# Editing a minibinder against a Streptomyces chorismate pyruvate-lyase family protein

The target was a chorismate pyruvate-lyase family protein from Streptomyces, possibly a single domain of it. Its binding site combined a helical stretch with neighbouring strands and loops.

Target sequence: MLLTSDGSTTLLLEALVGEELVVHVSSQEQRPAGEFSEASMVFHDLTDRCPLLVRRSQVHMRQGEPISDNLVRAPVDGSALYALMEDRQAPLGRGMGRLGVSQARQLLSMGLGSWPDTPGSTKTCASKTYVMVERGRPVMYMAEKFNPAYVPVRTQDQVPASA

Starting binder, 84 residues: MSEEEKKEELIELAERLVPVLAEYAGEERGPFMAAGLVAHVHQQENPSVDSFLERIKKHLPDIDENILEKIEEIIEEFEEEVEQ

In silico complex, binder last:
Amino acid sequence: MLLTSDGSTTLLLEALVGEELVVHVSSQEQRPAGEFSEASMVFHDLTDRCPLLVRRSQVHMRQGEPISDNLVRAPVDGSALYALMEDRQAPLGRGMGRLGVSQARQLLSMGLGSWPDTPGSTKTCASKTYVMVERGRPVMYMAEKFNPAYVPVRTQDQVPASA
Amino acid sequence: MSEEEKKEELIELAERLVPVLAEYAGEERGPFMAAGLVAHVHQQENPSVDSFLERIKKHLPDIDENILEKIEEIIEEFEEEVEQ
Repeated sequence: MLLTSDGSTTLLLEALVGEELVVHVSSQEQRPAGEFSEASMVFHDLTDRCPLLVRRSQVHMRQGEPISDNLVRAPVDGSALYALMEDRQAPLGRGMGRLGVSQARQLLSMGLGSWPDTPGSTKTCASKTYVMVERGRPVMYMAEKFNPAYVPVRTQDQVPASA
Repeated sequence: MSEEEKKEELIELAERLVPVLAEYAGEERGPFMAAGLVAHVHQQENPSVDSFLERIKKHLPDIDENILEKIEEIIEEFEEEVEQ
């Protein structure tokens, strides 16, 4: 359900854990797009000097461990979407709804990732990547990883599609 | 084949490429590269398997020959499946 949904991940996580969740932005910076050669594959018309937002955040319970760990990459273009990302205290999905910004999510993949377990060790987690599209143009890339204590890895996912 | 069916097949191909792109570029950037291929599917009028390989070579000119070979193998398997 959660991994195949194109809807708001935060709302689904809140339903799963039974409480309102908060976002912590652990890093947010702008880097020249040329540092990420693949950025021009996703976001057309980028020059090497064009600023690319790189943001990492976690969604968690108010007094608890992270439930998801999220990575965002988006061109800096002065849009209403970018202005929402500058507000480090608000979930992006809630802010986009308030502005009436049309968001179409195109799921890229569902798969497996690595989640911290103990120092120096990781455990397998579910992951999901997608692109937000506005008027036929990609405007934001997002990769989400989910804490396996709250979003279990299913047994059918034990062997990735390609090895 | 309808345009929507072709796009769905190419998105599946991009998903199959995620692990090999992650082997090349790491767990954070590999999926980002695959996202570029999906964006290509939505932006081109006639996306194709050939255009995937062209974009990979254009944007990743220093790609390891071992990785490119694995990509070509996955593409070849995909083409055989869709020709049936």

The binder's second helix supplied most of the starting interface, lying against target Glu38, Met41 and Val42 in the helical stretch and Leu108 and Tyr141 on the strands. Each mutant was made from the running best. All structures and binding effects here were computed, and however plausible, none was measured.

## Methionine 33 to isoleucine, glutamine 43 to tyrosine, histidine 59 to tyrosine

On binder helix 2, Met33 touched target Glu38 and Gln43 hydrogen-bonded to target His44. On helix 3, His59 hydrogen-bonded to target Ser40 and leaned on target Met41.

In the prediction these edits seemed to help binding, and the mutant became the running best. Ile33 reached both target Glu38 and Met41, Tyr59 made a backbone hydrogen bond to target Ser37, and Tyr43 moved to target Val133 and Pro138. Better packing around the target helix may explain the gain, though no edit can be credited alone.

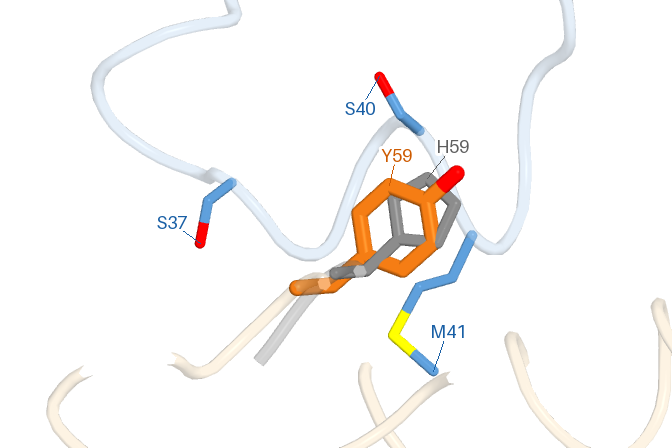
Tyr59 (new, orange) replacing His59 (old, gray), with target Ser37, Ser40 and Met41 (blue). These views use one predicted model apiece and draw its polar contacts as dashes; some don't hold up in repeat predictions, and the text doesn't count them.

## Proline 31 to glutamate, phenylalanine 32 to leucine, tyrosine 59 to histidine

On helix 2, Pro31 grazed target Thr129 and Tyr141, while Phe32 nestled among target Glu38, Ala39, Val42, Phe43, Arg73 and Tyr141. Tyr59 covered target Ser40 and Met41.

The result was predicted to be a far looser binder than the running best, and it could not be placed reliably. Leucine may underfill the phenylalanine's pocket, but either other edit could have contributed.

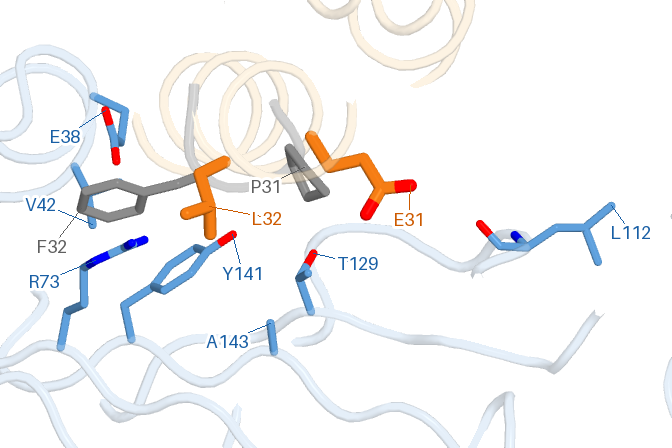
Leu32 and Glu31 replacing Phe32 and Pro31, near target Val42, Arg73, Thr129 and Tyr141.

## Tyrosine 59 to glutamate, leucine 60 to isoleucine

Tyr59 lay against the target helix, and Leu60, in the following loop, brushed target Ser37 and Glu38.

After these edits, the binder was expected to hold on far more loosely than the running best. No dependable pose emerged. Trading an aromatic ring for a negative charge near target Glu38 is a plausible cause.

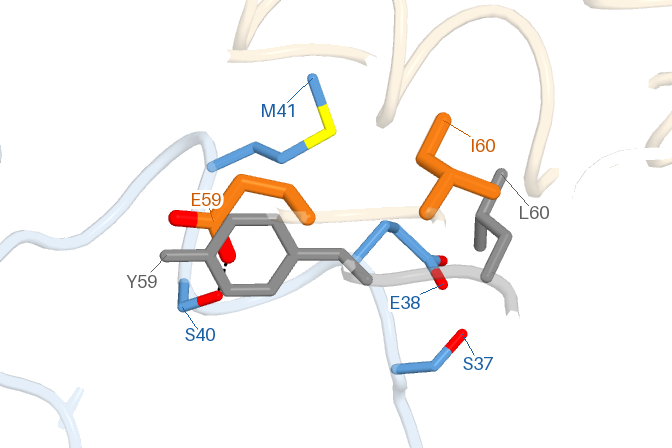
Glu59 and Ile60 replacing Tyr59 and Leu60, with target Ser37, Glu38, Ser40 and Met41.

## Alanine 39 to valine, histidine 42 to arginine

On helix 2, Ala39 scarcely reached target Met41 and Val42, and His42 hydrogen-bonded to target Gln106.

This mutant was a stronger predicted binder, and both edits were carried forward. Val39 packed against target Val42 and Pro138, whereas Arg42 only skimmed target Gln106 and Leu107. Valine may have filled a hydrophobic gap, although it was never tested separately.

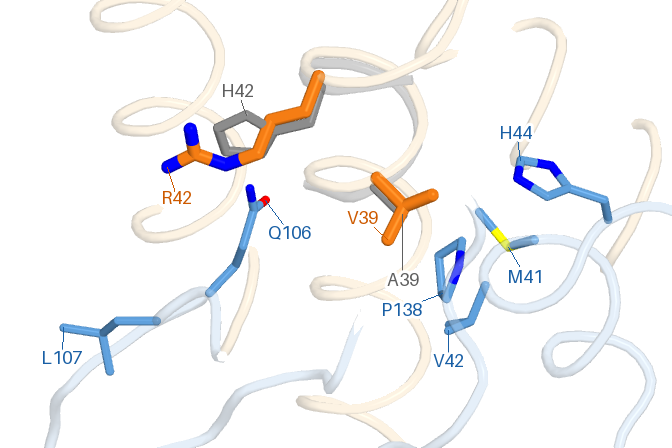
Val39 and Arg42 replacing Ala39 and His42, with target Val42, Gln106, Leu107 and Pro138.

## Tyrosine 43 to glutamine

Tyr43 now rested on target Val133 and Gly136 and hydrogen-bonded to target Gln106.

Restoring glutamine appeared to help modelled binding, giving a new running best. Gln43 hydrogen-bonded to target His44 and the Gly136 backbone, and binder Arg42 gained a bond to the backbone of target Leu107. A flexible amide probably suits these polar loop groups better than a bulky ring, so the first mutant may have improved despite Tyr43.

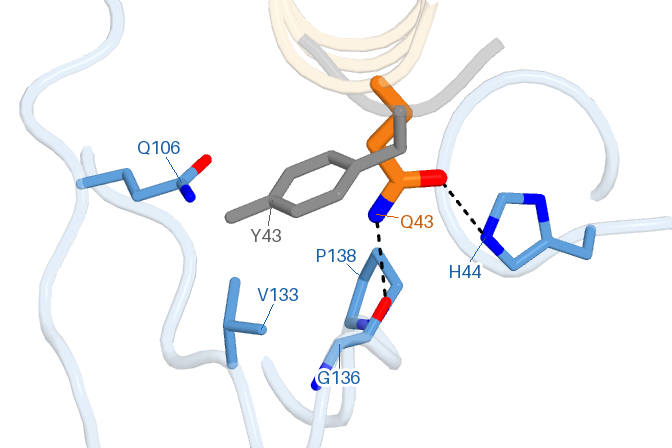
Gln43 replacing Tyr43, with target His44, Gln106, Val133 and Gly136.

## Glutamine 43 to tyrosine, asparagine 46 to aspartate

Gln43 bridged target His44 and Gly136, while Asn46, in a binder loop, had no steady target partner.

The resulting binder was computed to be looser than the running best. Tyr43 made only glancing contacts, and binder Arg42 lost its bond to target Leu107. The missing hydrogen bonds probably outweighed those gained elsewhere.

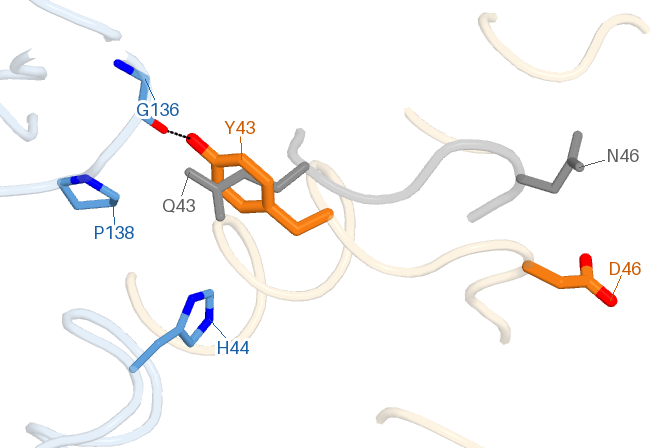
Tyr43 and Asp46 replacing Gln43 and Asn46, with target His44, Gly136 and Pro138.

## Valine 41 to isoleucine, arginine 42 to lysine, leucine 60 to valine

Val41 on helix 2 made no lasting target contact. Arg42 engaged target Gln106 and Leu107, and Leu60 grazed the target helix.

So edited, the binder was predicted to hold on more loosely than the running best. Lys42 merely brushed arginine's partners, and binder Ile33 slipped off target Met41. The shorter lysine may reach the target backbone less readily.

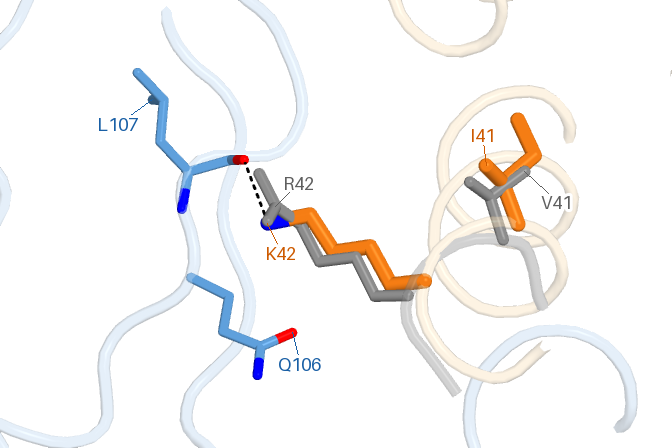
Lys42 and Ile41 replacing Arg42 and Val41, with target Gln106 and Leu107.

## Alanine 14 to glycine

Ala14 sat in binder helix 1 without consistently touching the target.

The glycine mutant was a weaker predicted binder than the running best. Binder Val39 shifted from target Pro138 to Leu108, which hardly explains the loss. Glycine's flexibility may have destabilised the helix.

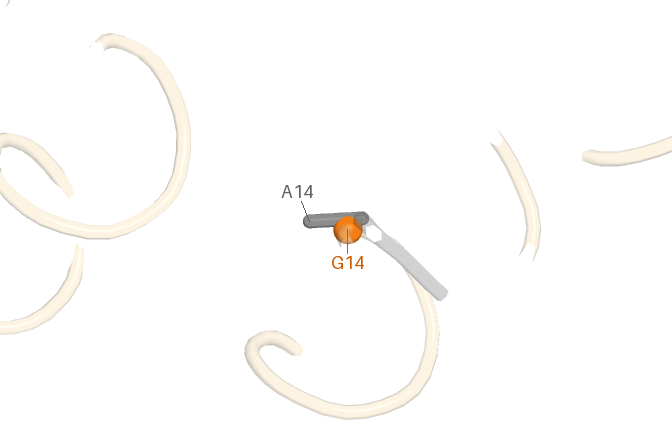
Gly14 replacing Ala14, with no target residue close enough to draw.

## Leucine 37 to alanine, glutamine 43 to tyrosine, isoleucine 75 to leucine

Leu37 on helix 2 pressed against target Met41, and Gln43 bonded to the target loops. Ile75 on helix 4 had no regular target contact.

Together these edits seemed to hurt predicted binding badly. Ala37 lost target Met41, Tyr43 exchanged hydrogen bonds for packing on target Val133 and Gly136, and binder Arg42 released its partners. Hydrophobic and polar losses probably added up.

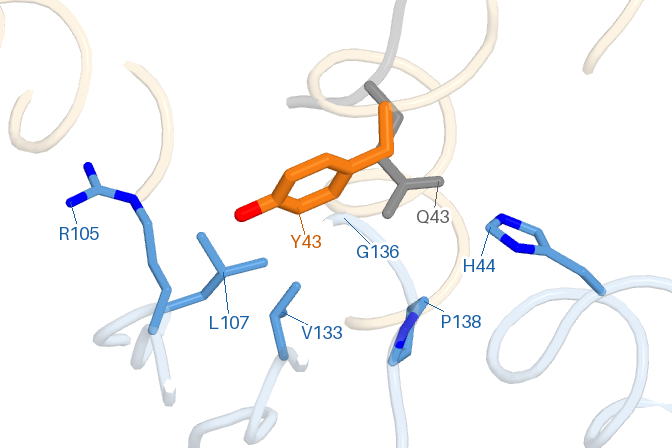
Tyr43 replacing Gln43, with target His44, Val133, Gly136 and Pro138.

## Glutamine 43 to tyrosine, phenylalanine 52 to threonine

Gln43 held target His44 and Gly136, whereas Phe52 on helix 3 made no persistent target contact.

The modelled result was a far looser binder than the running best, with no trustworthy placement. Beyond tyrosine's likely cost, removing a large aromatic side chain may have disturbed the binder's own packing.

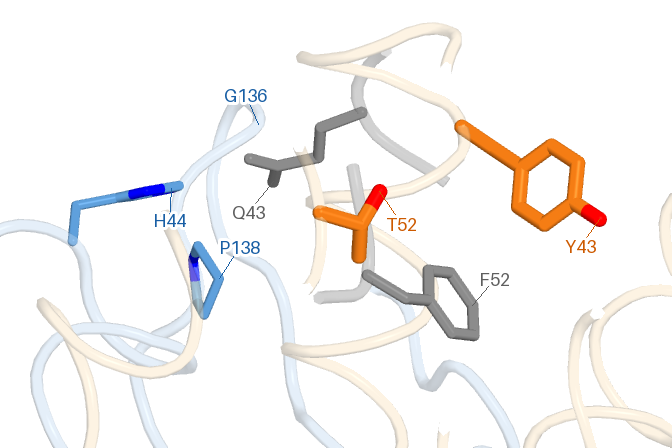
Tyr43 and Thr52 replacing Gln43 and Phe52, laid onto the earlier design's pose, with target His44, Gly136 and Pro138.

## Arginine 55 to lysine

Arg55 on helix 3 only brushed target Met41.

After this edit, the binder was expected to hold on about as tightly as the running best, which stayed unchanged. Lys55 kept both the charge and the light touch, perhaps all this position needed.

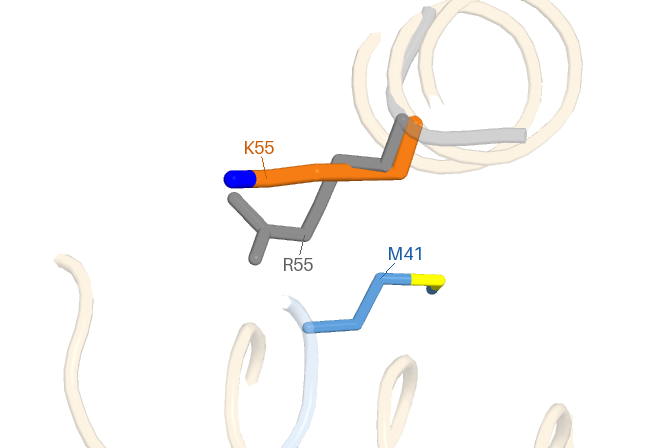
Lys55 replacing Arg55, beside target Met41.

## Glutamate 15 to threonine, serine 51 to asparagine

Glu15 on helix 1 rested on target Ser109, and Ser51 on helix 3 had no steady target partner.

This mutant was about level with the running best in predicted binding and was not kept. Thr15 still met target Ser109, suggesting that this contact needs no charge.

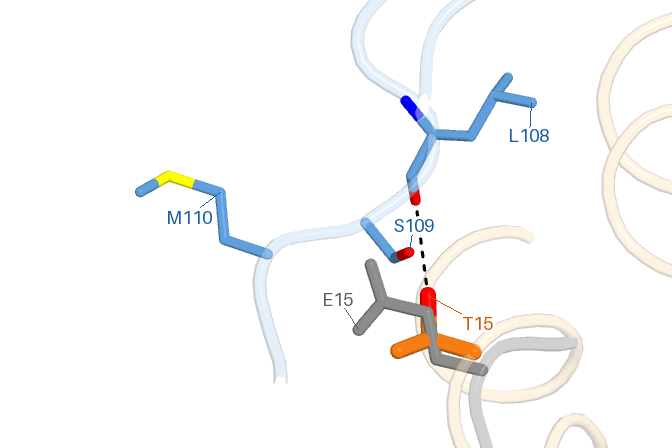
Thr15 replacing Glu15, with target Leu108, Ser109 and Met110.

## Glutamate 15 to threonine, arginine 55 to lysine, isoleucine 56 to leucine

Glu15 touched target Ser109, Arg55 grazed target Met41, and Ile56 on helix 3 lacked stable target contacts.

The combination seemed to hurt computed binding. Thr15 and Lys55 packed against the same partners, so the contacts offer no explanation. Since each was tolerated earlier, Leu56 may have altered internal packing, though a combined effect remains possible.

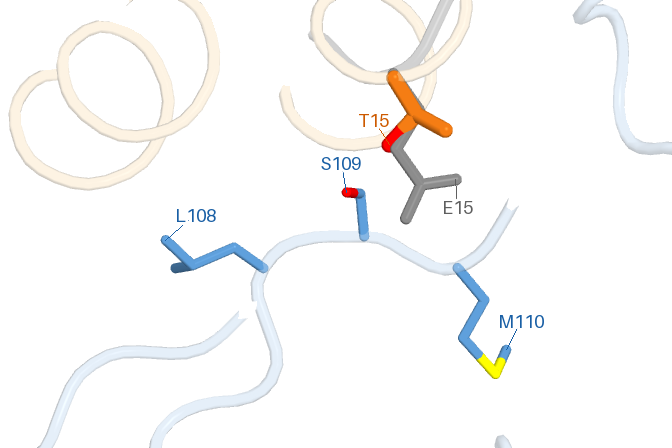
Thr15 in place of Glu15, beside target Leu108, Ser109 and Met110.

## Alanine 14 to glycine, glutamine 43 to tyrosine

Ala14 had no firm target contact, while Gln43 linked target His44 and Gly136.

The resulting binder was predicted to be far looser than the running best. Gly14 skimmed target Leu108 and Ser109, and Tyr43 lay on target Val133 without glutamine's hydrogen bonds. Two individually unfavourable residues probably compounded each other.

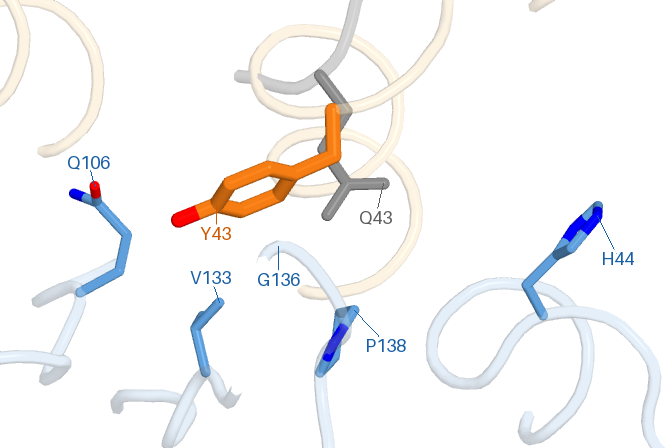
Tyr43 replacing Gln43, with target His44, Gln106, Val133 and Gly136.

## Glutamine 43 to tyrosine, leucine 60 to valine

Gln43 bonded to the target loops, and Leu60 lightly touched target Ser37 and Glu38.

With these edits, the modelled binder held on more loosely than the running best. Tyr43 again settled on target Val133, and Val60 made no steady contact. A new salt bridge from binder Glu27 to target Lys145 apparently could not compensate.

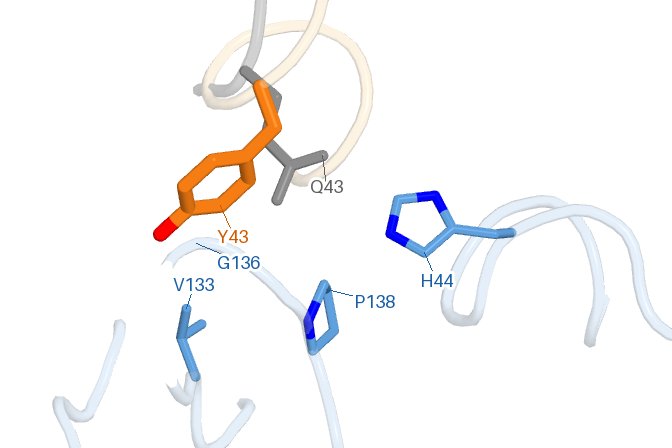
Tyr43 in place of Gln43, near target His44, Val133, Gly136 and Pro138.

## Glutamate 15 to threonine, valine 38 to isoleucine, isoleucine 56 to leucine

Glu15 met target Ser109, Val38 on helix 2 sat against target Leu108, and Ile56 had no lasting target partner.

This mutant was a weaker predicted binder than the running best. Thr15 and Ile38 kept those contacts, but binder Ile33, Gln43 and Tyr59 lost theirs with target Met41, Gly136 and Ser40, respectively. Extra bulk at 38 or a new shape at 56 may have nudged the helices.

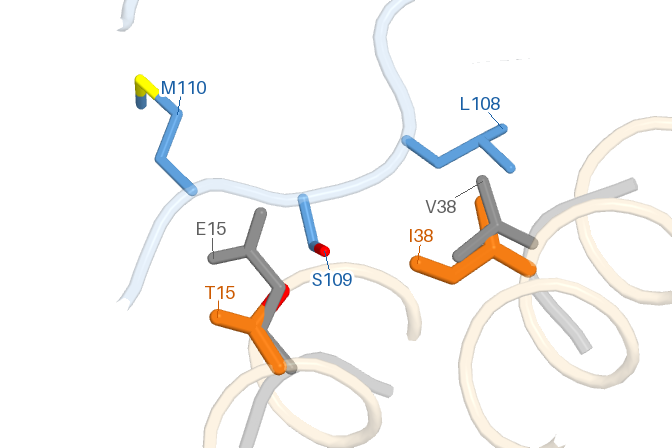
Thr15 and Ile38 replacing Glu15 and Val38, with target Leu108, Ser109 and Met110.

## Glutamate 15 to threonine

Glu15, which lay against target Ser109, was now changed alone.

The edit seemed not to matter for predicted binding and was not retained. Thr15 only grazed target Leu108, Ser109 and Met110. Binder Arg42 lost its bond to target Leu107, suggesting that this bond alone is not decisive.

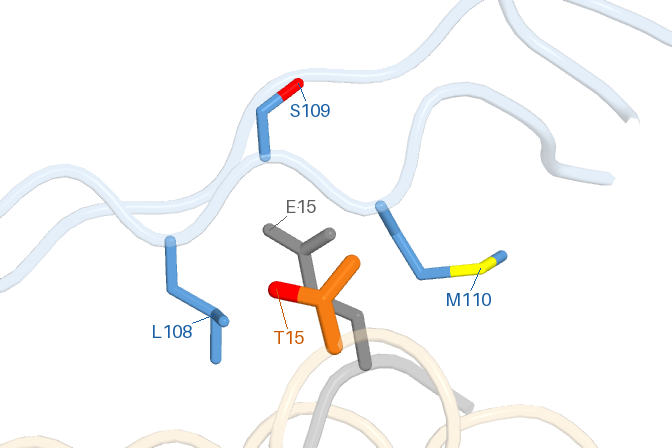
Thr15 replacing Glu15, alongside target Leu108, Ser109 and Met110.

## What this target wants from a binder

The overall best was the fifth mutant, confidently placed and predicted to bind far better than the start. It carried methionine 33 to isoleucine, alanine 39 to valine, histidine 42 to arginine and histidine 59 to tyrosine.

Final binder: MSEEEKKEELIELAERLVPVLAEYAGEERGPFIAAGLVVHVRQQENPSVDSFLERIKKYLPDIDENILEKIEEIIEEFEEEVEQ

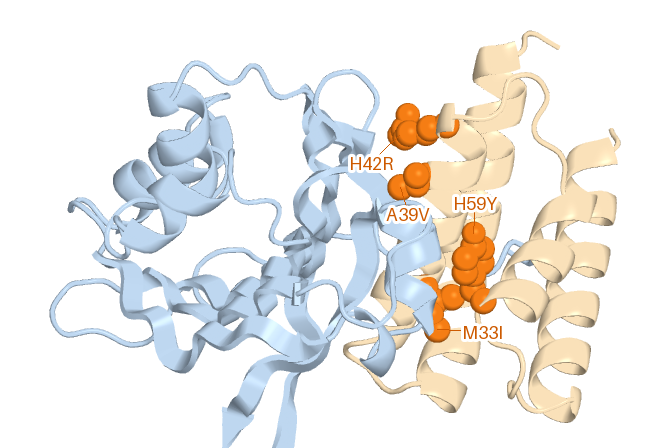
The final complex, with the target pale blue, the binder pale orange and side chains that differ from the start as orange spheres.

The predictions favour a hydrophobic face on binder helix 2: aromatic Phe32 between target Val42 and Tyr141, Ile33 and Leu37 on target Met41, Ala35 and Val38 on target Leu108, and Val39 against target Val42 and Pro138. Around that face they favour Arg42 along the target strand, Tyr59 over the target helix and, most directly tested, a hydrogen-bonding glutamine at 43.

Binder positions 15 and 55 tolerated threonine and lysine, respectively. The predictions argue against tyrosine at 43 and glycine at 14. Less certainly, because those edits came in combinations, they also discourage shrinking binder Phe32, Leu37 or Phe52, putting leucine at 56, or placing an acid at 59.